Reading mutations in a minibinder against an N-acetyltransferase domain

The starting design is a 92-residue minibinder that rests its third and fourth helices and its tail loop against an N-acetyltransferase domain-containing protein. Every structure and effect on binding here is a computed prediction, not a measurement.

Target sequence: MSAPVTVRIAEDPADREACFAIRKEVFVAEQGVPQDIEYDAYDAVAVHVLAVREDGEPLGTGRLLFGEVAAAKTGGDASVGSLGRLAVAGAARGLGIGVALVRAIEEAARAHGLTAVDLHAQTQALGFYERLGYVAYGPEFLDAGIPHRSMRRVL

Starting binder: SYVLRLLEEIERILEENEENLTEEVVREVLNLLREVIRAARNPSDEQKRFFMRLAKRLERLMEEHGMPVSFFVQLGEIEDDFLRKFYGFPPQ

Backbone model:
């Protein structure tokens, strides 16, 4: 099925719950993150985006932290957004949904007056983000034993 | 134990203030959560779950009472510190 995909800001409770359900599938069920710690207090003040198929099926989500919240994650620069919690439902992978989610986060960042988007990429995902215009910086670091790099795109 | 007494005190404060949460009470609970992290050496799985339940309860109460964004940032930082100390690193 090759239905069009749209990405929207998750503003109502049903869209928010769809975002969290996809995160539960990907991070809790597939990756083994304990359910009690997958959510955090940043979720209450973040922008969430939801990718949906034409028939309404939720396919993916991403999270943007901005302002003082982002500064806590980005080393003190409130003009830089922090992209995280990027998740695509297993059945929907390989269809360009990750790209659509990243671009939607960048548009939300522009709407909030941000000048850049920051993220922590697993080293095997560097190529994906590099093709989207992200540039790796700083040293490699471990997060939960997995190598990561900081990456940033100027908007 | 001291850590358990702190967790029980946080629970009591949240229960007593759930209808009329103030910024002063939020600051007190945030400080007690920090003290739990500082004082705990090898908390049991039950104590770790209790901590997280209380953190989530504070988050819900802060949302319900329209607390400033800065309190959510502080709670997020506390949760990050807890995960770093007792689970390695926070997810993602």

On the binder's third helix, Met52, Lys56, Glu59 and Glu63 follow the target from Asp36 to Ala44. On the fourth, Glu79 hydrogen-bonds to the backbone of target Ala41, while Asp80 hydrogen-bonds to target Tyr42 and forms a salt bridge with target Lys73. The tail reaches the target's Arg85 and Asp143.

What happens when the binder has isoleucine in place of Glu59 and glutamine in place of Glu77? The mutant comes out far ahead in the prediction and becomes the running best. Glu59 rests only on target Ala41, whereas isoleucine also covers Tyr39 and Asp40. Gln77 settles against target Ala72, and its backbone and that of binder Gly76 now hydrogen-bond to target Tyr42. Shedding negative charge near an acidic surface plausibly helps, though the credit cannot be divided.

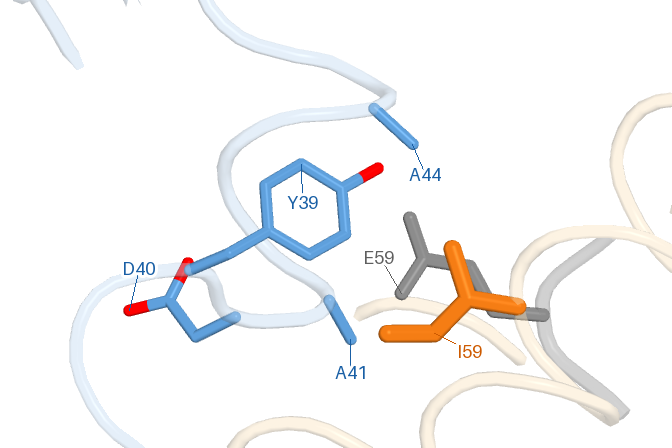
Isoleucine in place of Glu59, with the old side chain gray, the new one orange, and target Tyr39, Asp40, Ala41 and Ala44 blue. Each close-up shows one of several predicted models, with close polar atoms joined by dashes; the discussion ignores those that don't recur across predictions.

How does the binder fare with aspartate in place of Glu79 and leucine in place of Phe89? The pair is predicted to be deleterious. The shorter acid loses the hydrogen bond to target Ala41, and leucine only grazes target Ile37 and Ala144, where the ring nestles. Both may simply lack reach.

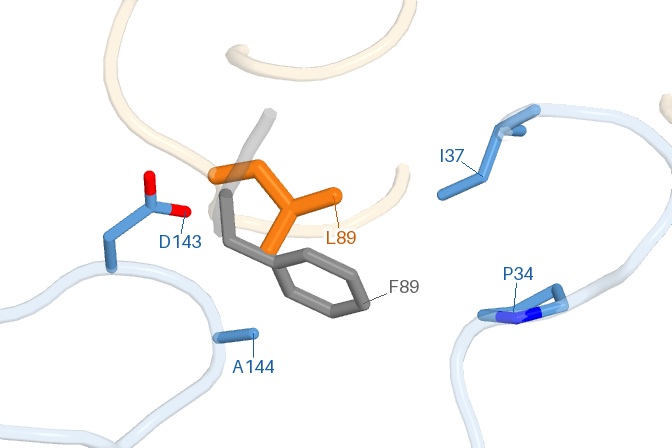
Leucine in place of Phe89, with target Pro34, Ile37, Asp143 and Ala144.

What of isoleucine in place of Gln77 and methionine in place of Asp80? This mutant falls far behind in the prediction. Methionine still leans on target Tyr42 but gives up aspartate's hydrogen bond to it and the salt bridge to target Lys73. The backbone bonds from binder positions 76 and 77 to that tyrosine also vanish, suggesting that hydrophobic contact cannot replace this polar network.

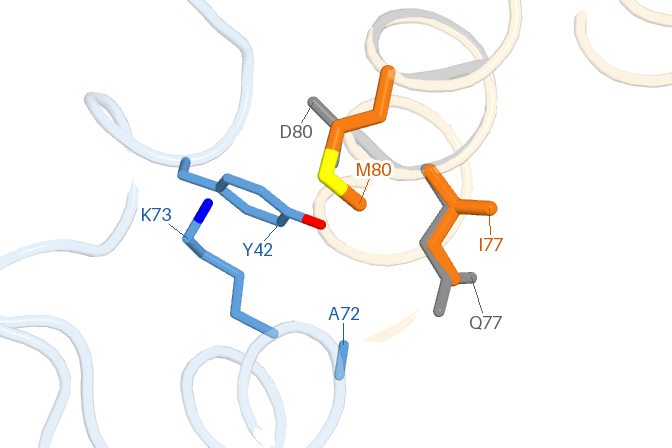
Isoleucine in place of Gln77 and methionine in place of Asp80, with target Tyr42, Ala72 and Lys73.

What follows from phenylalanine in place of Gln77 and alanine in place of Asp80? The predicted effect is strongly deleterious. The ring lies against target Tyr42, Glu68 and Ala72, but the backbone bond from position 77 is gone, and alanine makes none of aspartate's polar links. Those losses seem to outweigh the added packing.

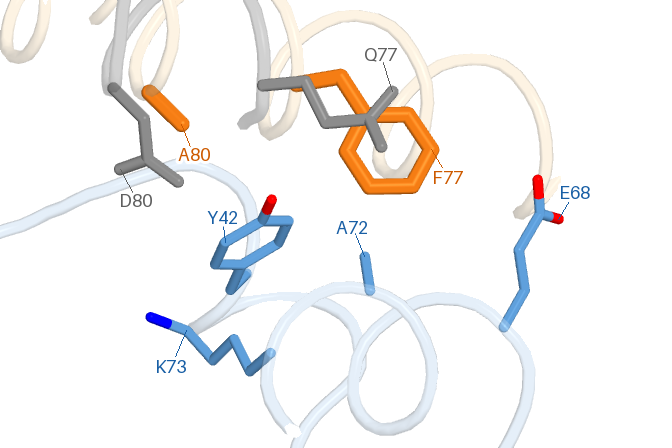
Phenylalanine in place of Gln77 and alanine in place of Asp80, with target Tyr42, Glu68, Ala72 and Lys73.

What do lysine in place of Pro90 and tyrosine in place of Gln92 do in the tail? Together they are predicted to be neutral and are not kept. The old residues hardly meet the target, whereas Lys90 bonds through its backbone to target Asp143, and Tyr92 contacts target Phe27 and Val33 and hydrogen-bonds to Glu38 and Arg85. The contacts do not explain why nothing is gained.

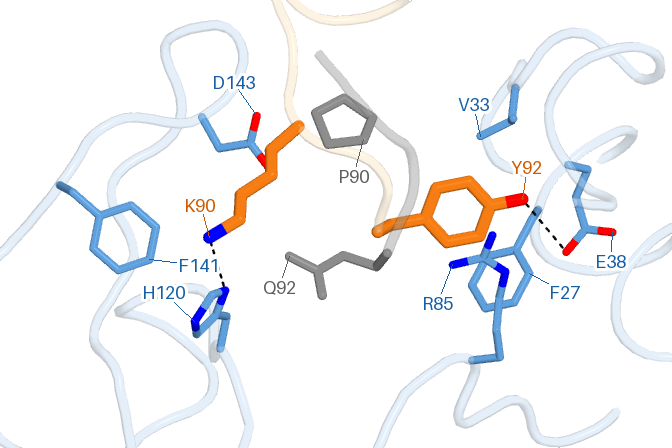
Lysine in place of Pro90 and tyrosine in place of Gln92, with target Phe27, Val33, Glu38, Arg85 and Asp143.

How do glutamate in place of Leu75 and histidine in place of Gln77 compare with the running best? They come out far behind in the prediction. Histidine preserves the backbone bond to target Tyr42, and Glu75 still touches target Ala41, but binder Glu79 loses its hold on target Asp40 and Ala41. An extra acid in this acidic neighborhood may be responsible.

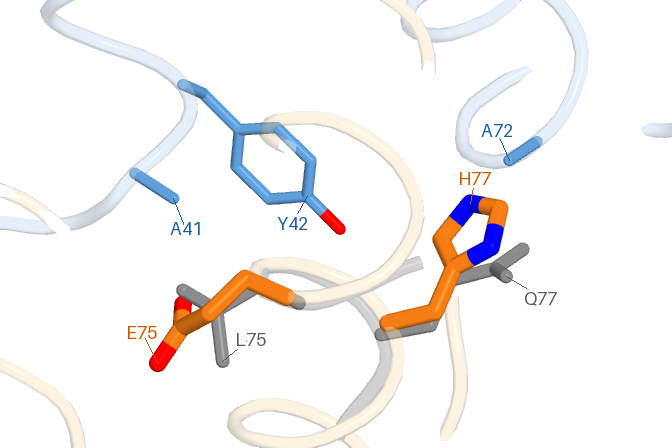
Glutamate in place of Leu75 and histidine in place of Gln77, with target Ala41, Tyr42 and Ala72.

What results from asparagine in place of Glu63 and arginine in place of Glu79? The combination is predicted to be strongly deleterious. Asparagine lets go of target Ala44. Arginine bonds to the backbone of target Ile37 and Tyr39 instead of Ala41, so a positive charge beside target Asp40 apparently does not compensate for the original contacts.

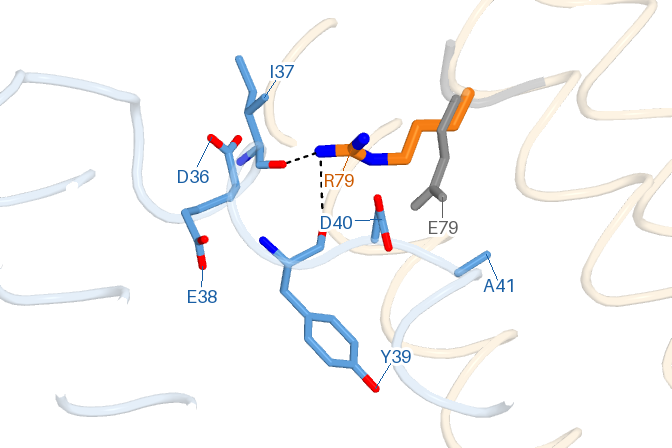
Arginine in place of Glu79, with target Asp36 through Ala41.

What about tryptophan in place of both Gly76 and Leu83? The mutant lands far behind in the prediction. It has no reliably modelled placement, so new contacts cannot be read. In the running best, Leu83 touches target Ile37 and the backbone of Gly76 bonds to target Tyr42, an approach probably too close for a bulky ring.

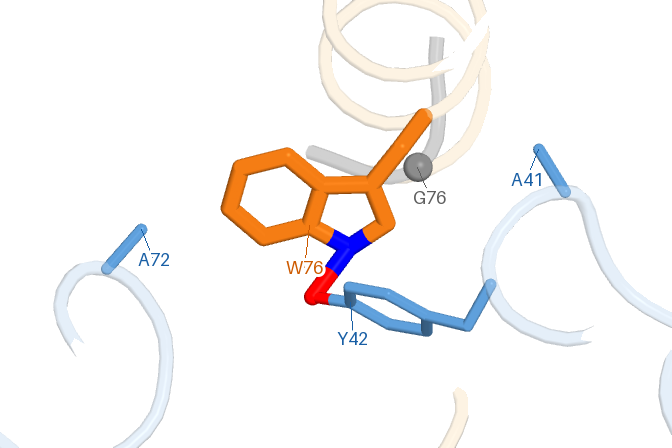
Tryptophan in place of Gly76, with target Ala41, Tyr42 and Ala72.

What does glutamate in place of Lys56 do alone? It is predicted to be neutral, and lysine stays. The salt bridge to target Asp36 disappears and glutamate merely brushes target Tyr39, so that bridge seems to contribute little, as is common when water competes for the charges.

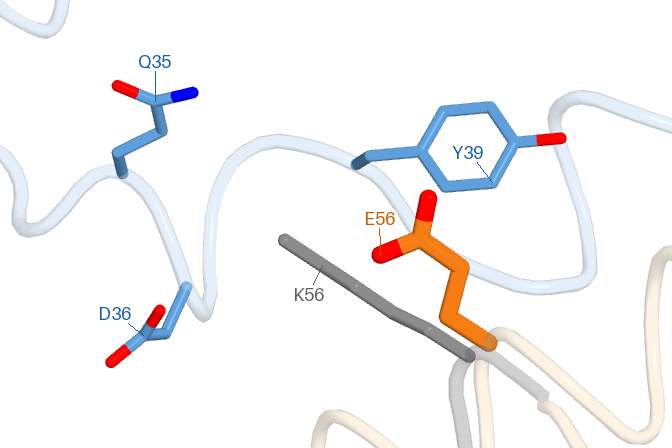
Glutamate in place of Lys56, with target Gln35, Asp36 and Tyr39.

Where do valine in place of Gly76 and histidine in place of Gln92 leave the design? It comes out far behind in the prediction, with its position on the target uncertain. Gln92 only skims target His120, so the likelier cause is crowding where glycine meets target Tyr42. Both mutants lacking Gly76 fit that reading, although neither isolates it.

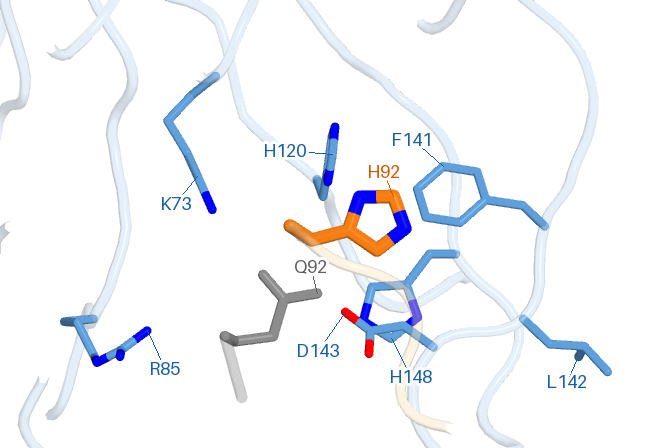
Histidine in place of Gln92, laid onto the earlier design's pose, with target Arg85, His120, Asp143 and His148.

What is the effect of asparagine in place of Glu79 and lysine in place of Pro91? The prediction puts this mutant behind. Asparagine loses the packing against target Asp40 and the bond to Ala41. Lysine replaces a proline with no stable contact in the running best and scarcely reaches target Lys73, apparently offering little in return.

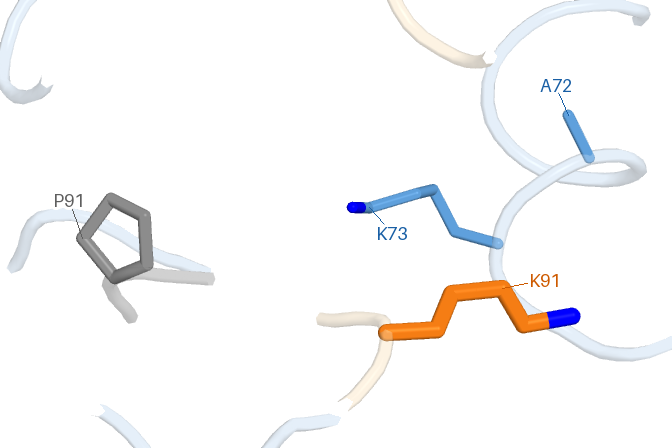
Lysine in place of Pro91, with the old binder laid onto the new pose and target Ala72 and Lys73 drawn.

How does leucine in place of Glu79 fare by itself? This mutation is predicted to be strongly deleterious. Leucine's side chain cannot hydrogen-bond to target Ala41, and both it and binder Ile59 fall away from target Asp40. With no accompanying mutation, this is the clearest sign that Glu79 matters, probably through that bond.

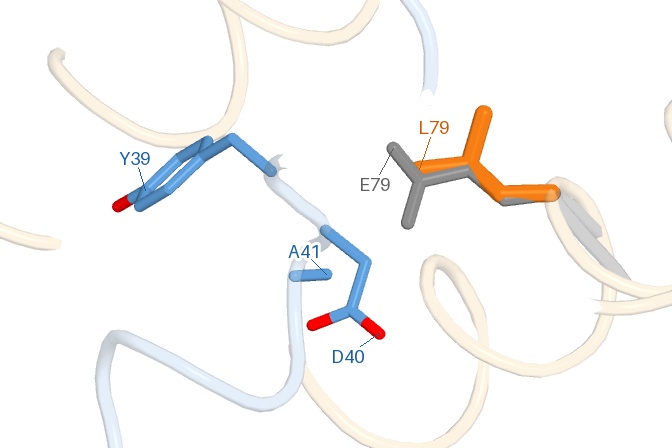
Leucine in place of Glu79, with target Tyr39, Asp40 and Ala41.

And glutamine in place of Glu63? It comes out ahead in the prediction and joins the running best. Either side chain rests on target Ala44, and binder Met52 loses contact with target Asp36, so the contacts do not explain the gain. Removing a charge while keeping the length may ease repulsion from the acidic target.

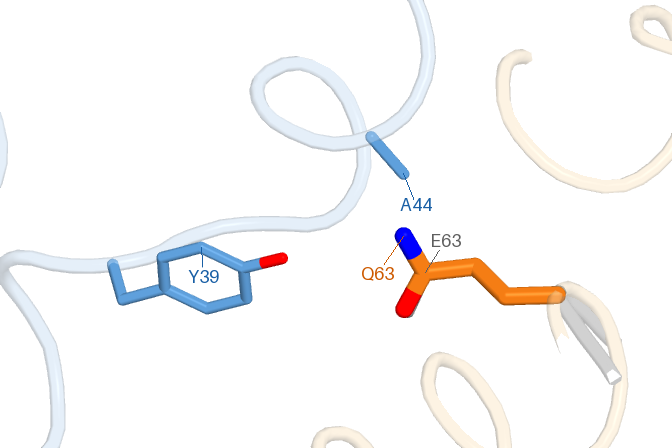
Glutamine in place of Glu63, with target Tyr39 and Ala44.

What comes of alanine in place of Leu83 and valine in place of Pro90? The pair is predicted to be beneficial, and both are carried forward. Alanine still touches target Ile37. Valine trades proline's packing on target Phe141 and Asp143 for a backbone hydrogen bond to Asp143, perhaps using the amide hydrogen that proline lacks. Binder Met52 regains target Asp36, binder Lys56 shifts from there to target Tyr39, and binder Glu79 adds packing against target Ala41. Either mutation could drive this resettling.

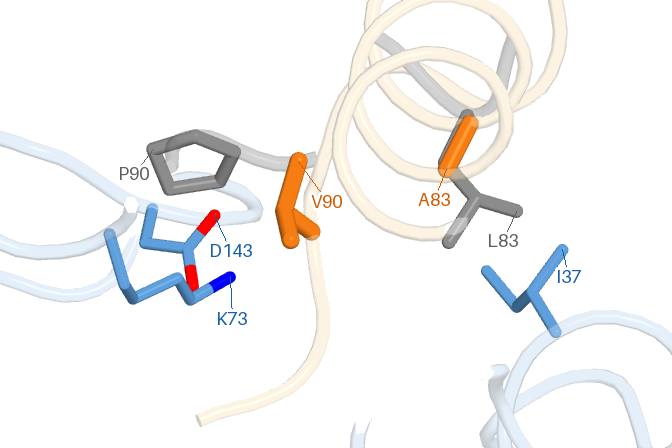
Alanine in place of Leu83 and valine in place of Pro90, with the old binder laid onto the new pose and target Ile37, Lys73 and Asp143 drawn.

What does methionine in place of Phe89 bring? The mutant comes out level in the prediction and is set aside. Methionine keeps the ring's current contacts with target Val33, Ile37 and Ala144 but loses Pro34 and Asp143, while binder Ile59 picks up target Asp40. A long, flexible hydrophobic side chain seems sufficient here.

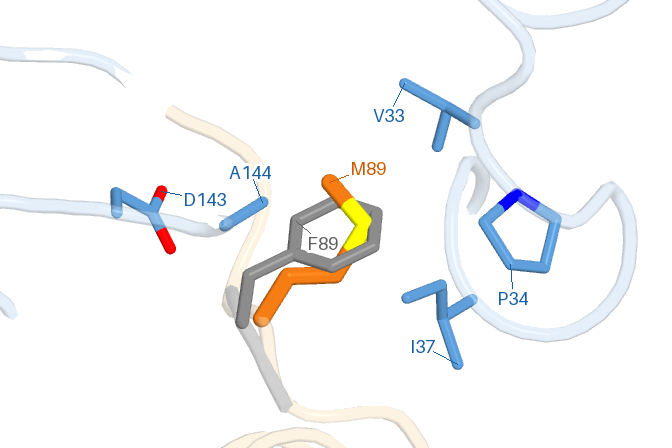
Methionine in place of Phe89, with target Val33, Pro34, Ile37, Asp143 and Ala144.

How about histidine in place of Arg49 and isoleucine in place of Val73? The predicted effect is neutral, so the running best stands. Histidine hydrogen-bonds to target Asp36, which arginine hardly reaches, and isoleucine matches valine's contacts with target Glu68 and Val69. Any gain may be offset in the tail, where Phe89 leaves target Asp143 and Gln92 loses its backbone bond to target Arg85.

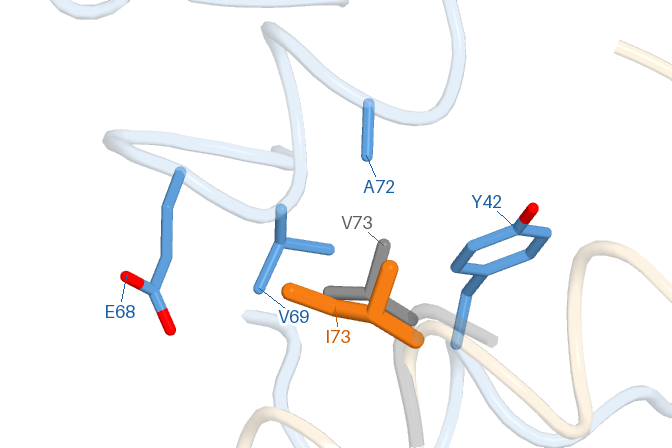
Isoleucine in place of Val73, with target Tyr42, Glu68, Val69 and Ala72.

What happens with phenylalanine in place of Glu79 and methionine in place of Asp80? The mutant comes out behind in the prediction. The new side chains cover target Tyr39 through Tyr42, but the polar links to target Ala41, Tyr42 and Lys73 are lost, including the backbone bonds from binder Gly76 and Gln77. Packing again appears a poor substitute.

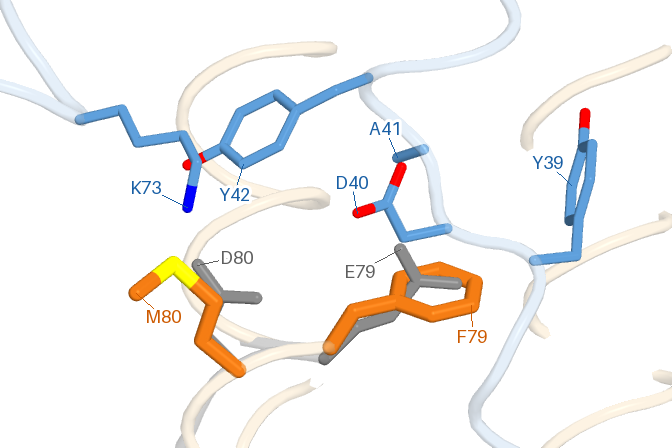
Phenylalanine in place of Glu79 and methionine in place of Asp80, with target Tyr39 through Tyr42 and Lys73.

The best design overall carries Ile59, Gln63, Gln77, Ala83 and Val90. It comes out far ahead of the start in the prediction, with a confidently modelled interface.

Final binder: SYVLRLLEEIERILEENEENLTEEVVREVLNLLREVIRAARNPSDEQKRFFMRLAKRLIRLMQEHGMPVSFFVQLGQIEDDFARKFYGFVPQ

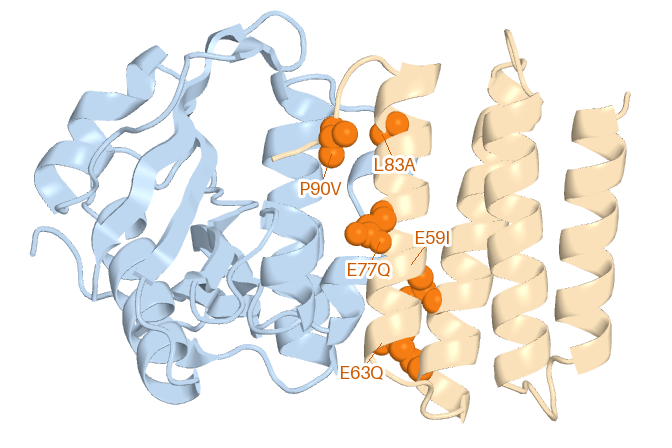
The final complex, with the target pale blue, the binder pale orange and side chains that differ from the start as orange spheres.

The predictions favor a binder anchored by polar contacts on its fourth helix: Glu79 reaching the backbone of target Ala41, Asp80 engaging target Tyr42 and Lys73, and the backbone of Gly76 and Gln77 lying close against that tyrosine. Around this anchor they favor uncharged binder residues, with isoleucine at 59 and glutamine at 63 and 77. Alanine suffices at 83 when paired with valine at 90, whose backbone bonds to target Asp143, and position 89 suits phenylalanine or methionine against target Ile37 and Ala144. Binder positions 49, 56, 73 and 92 appear more forgiving. The changes to avoid, several seen only in paired mutations, are bulk at 76, an acid at 75, and replacements that break the polar links at 79 or 80, even when they add packing.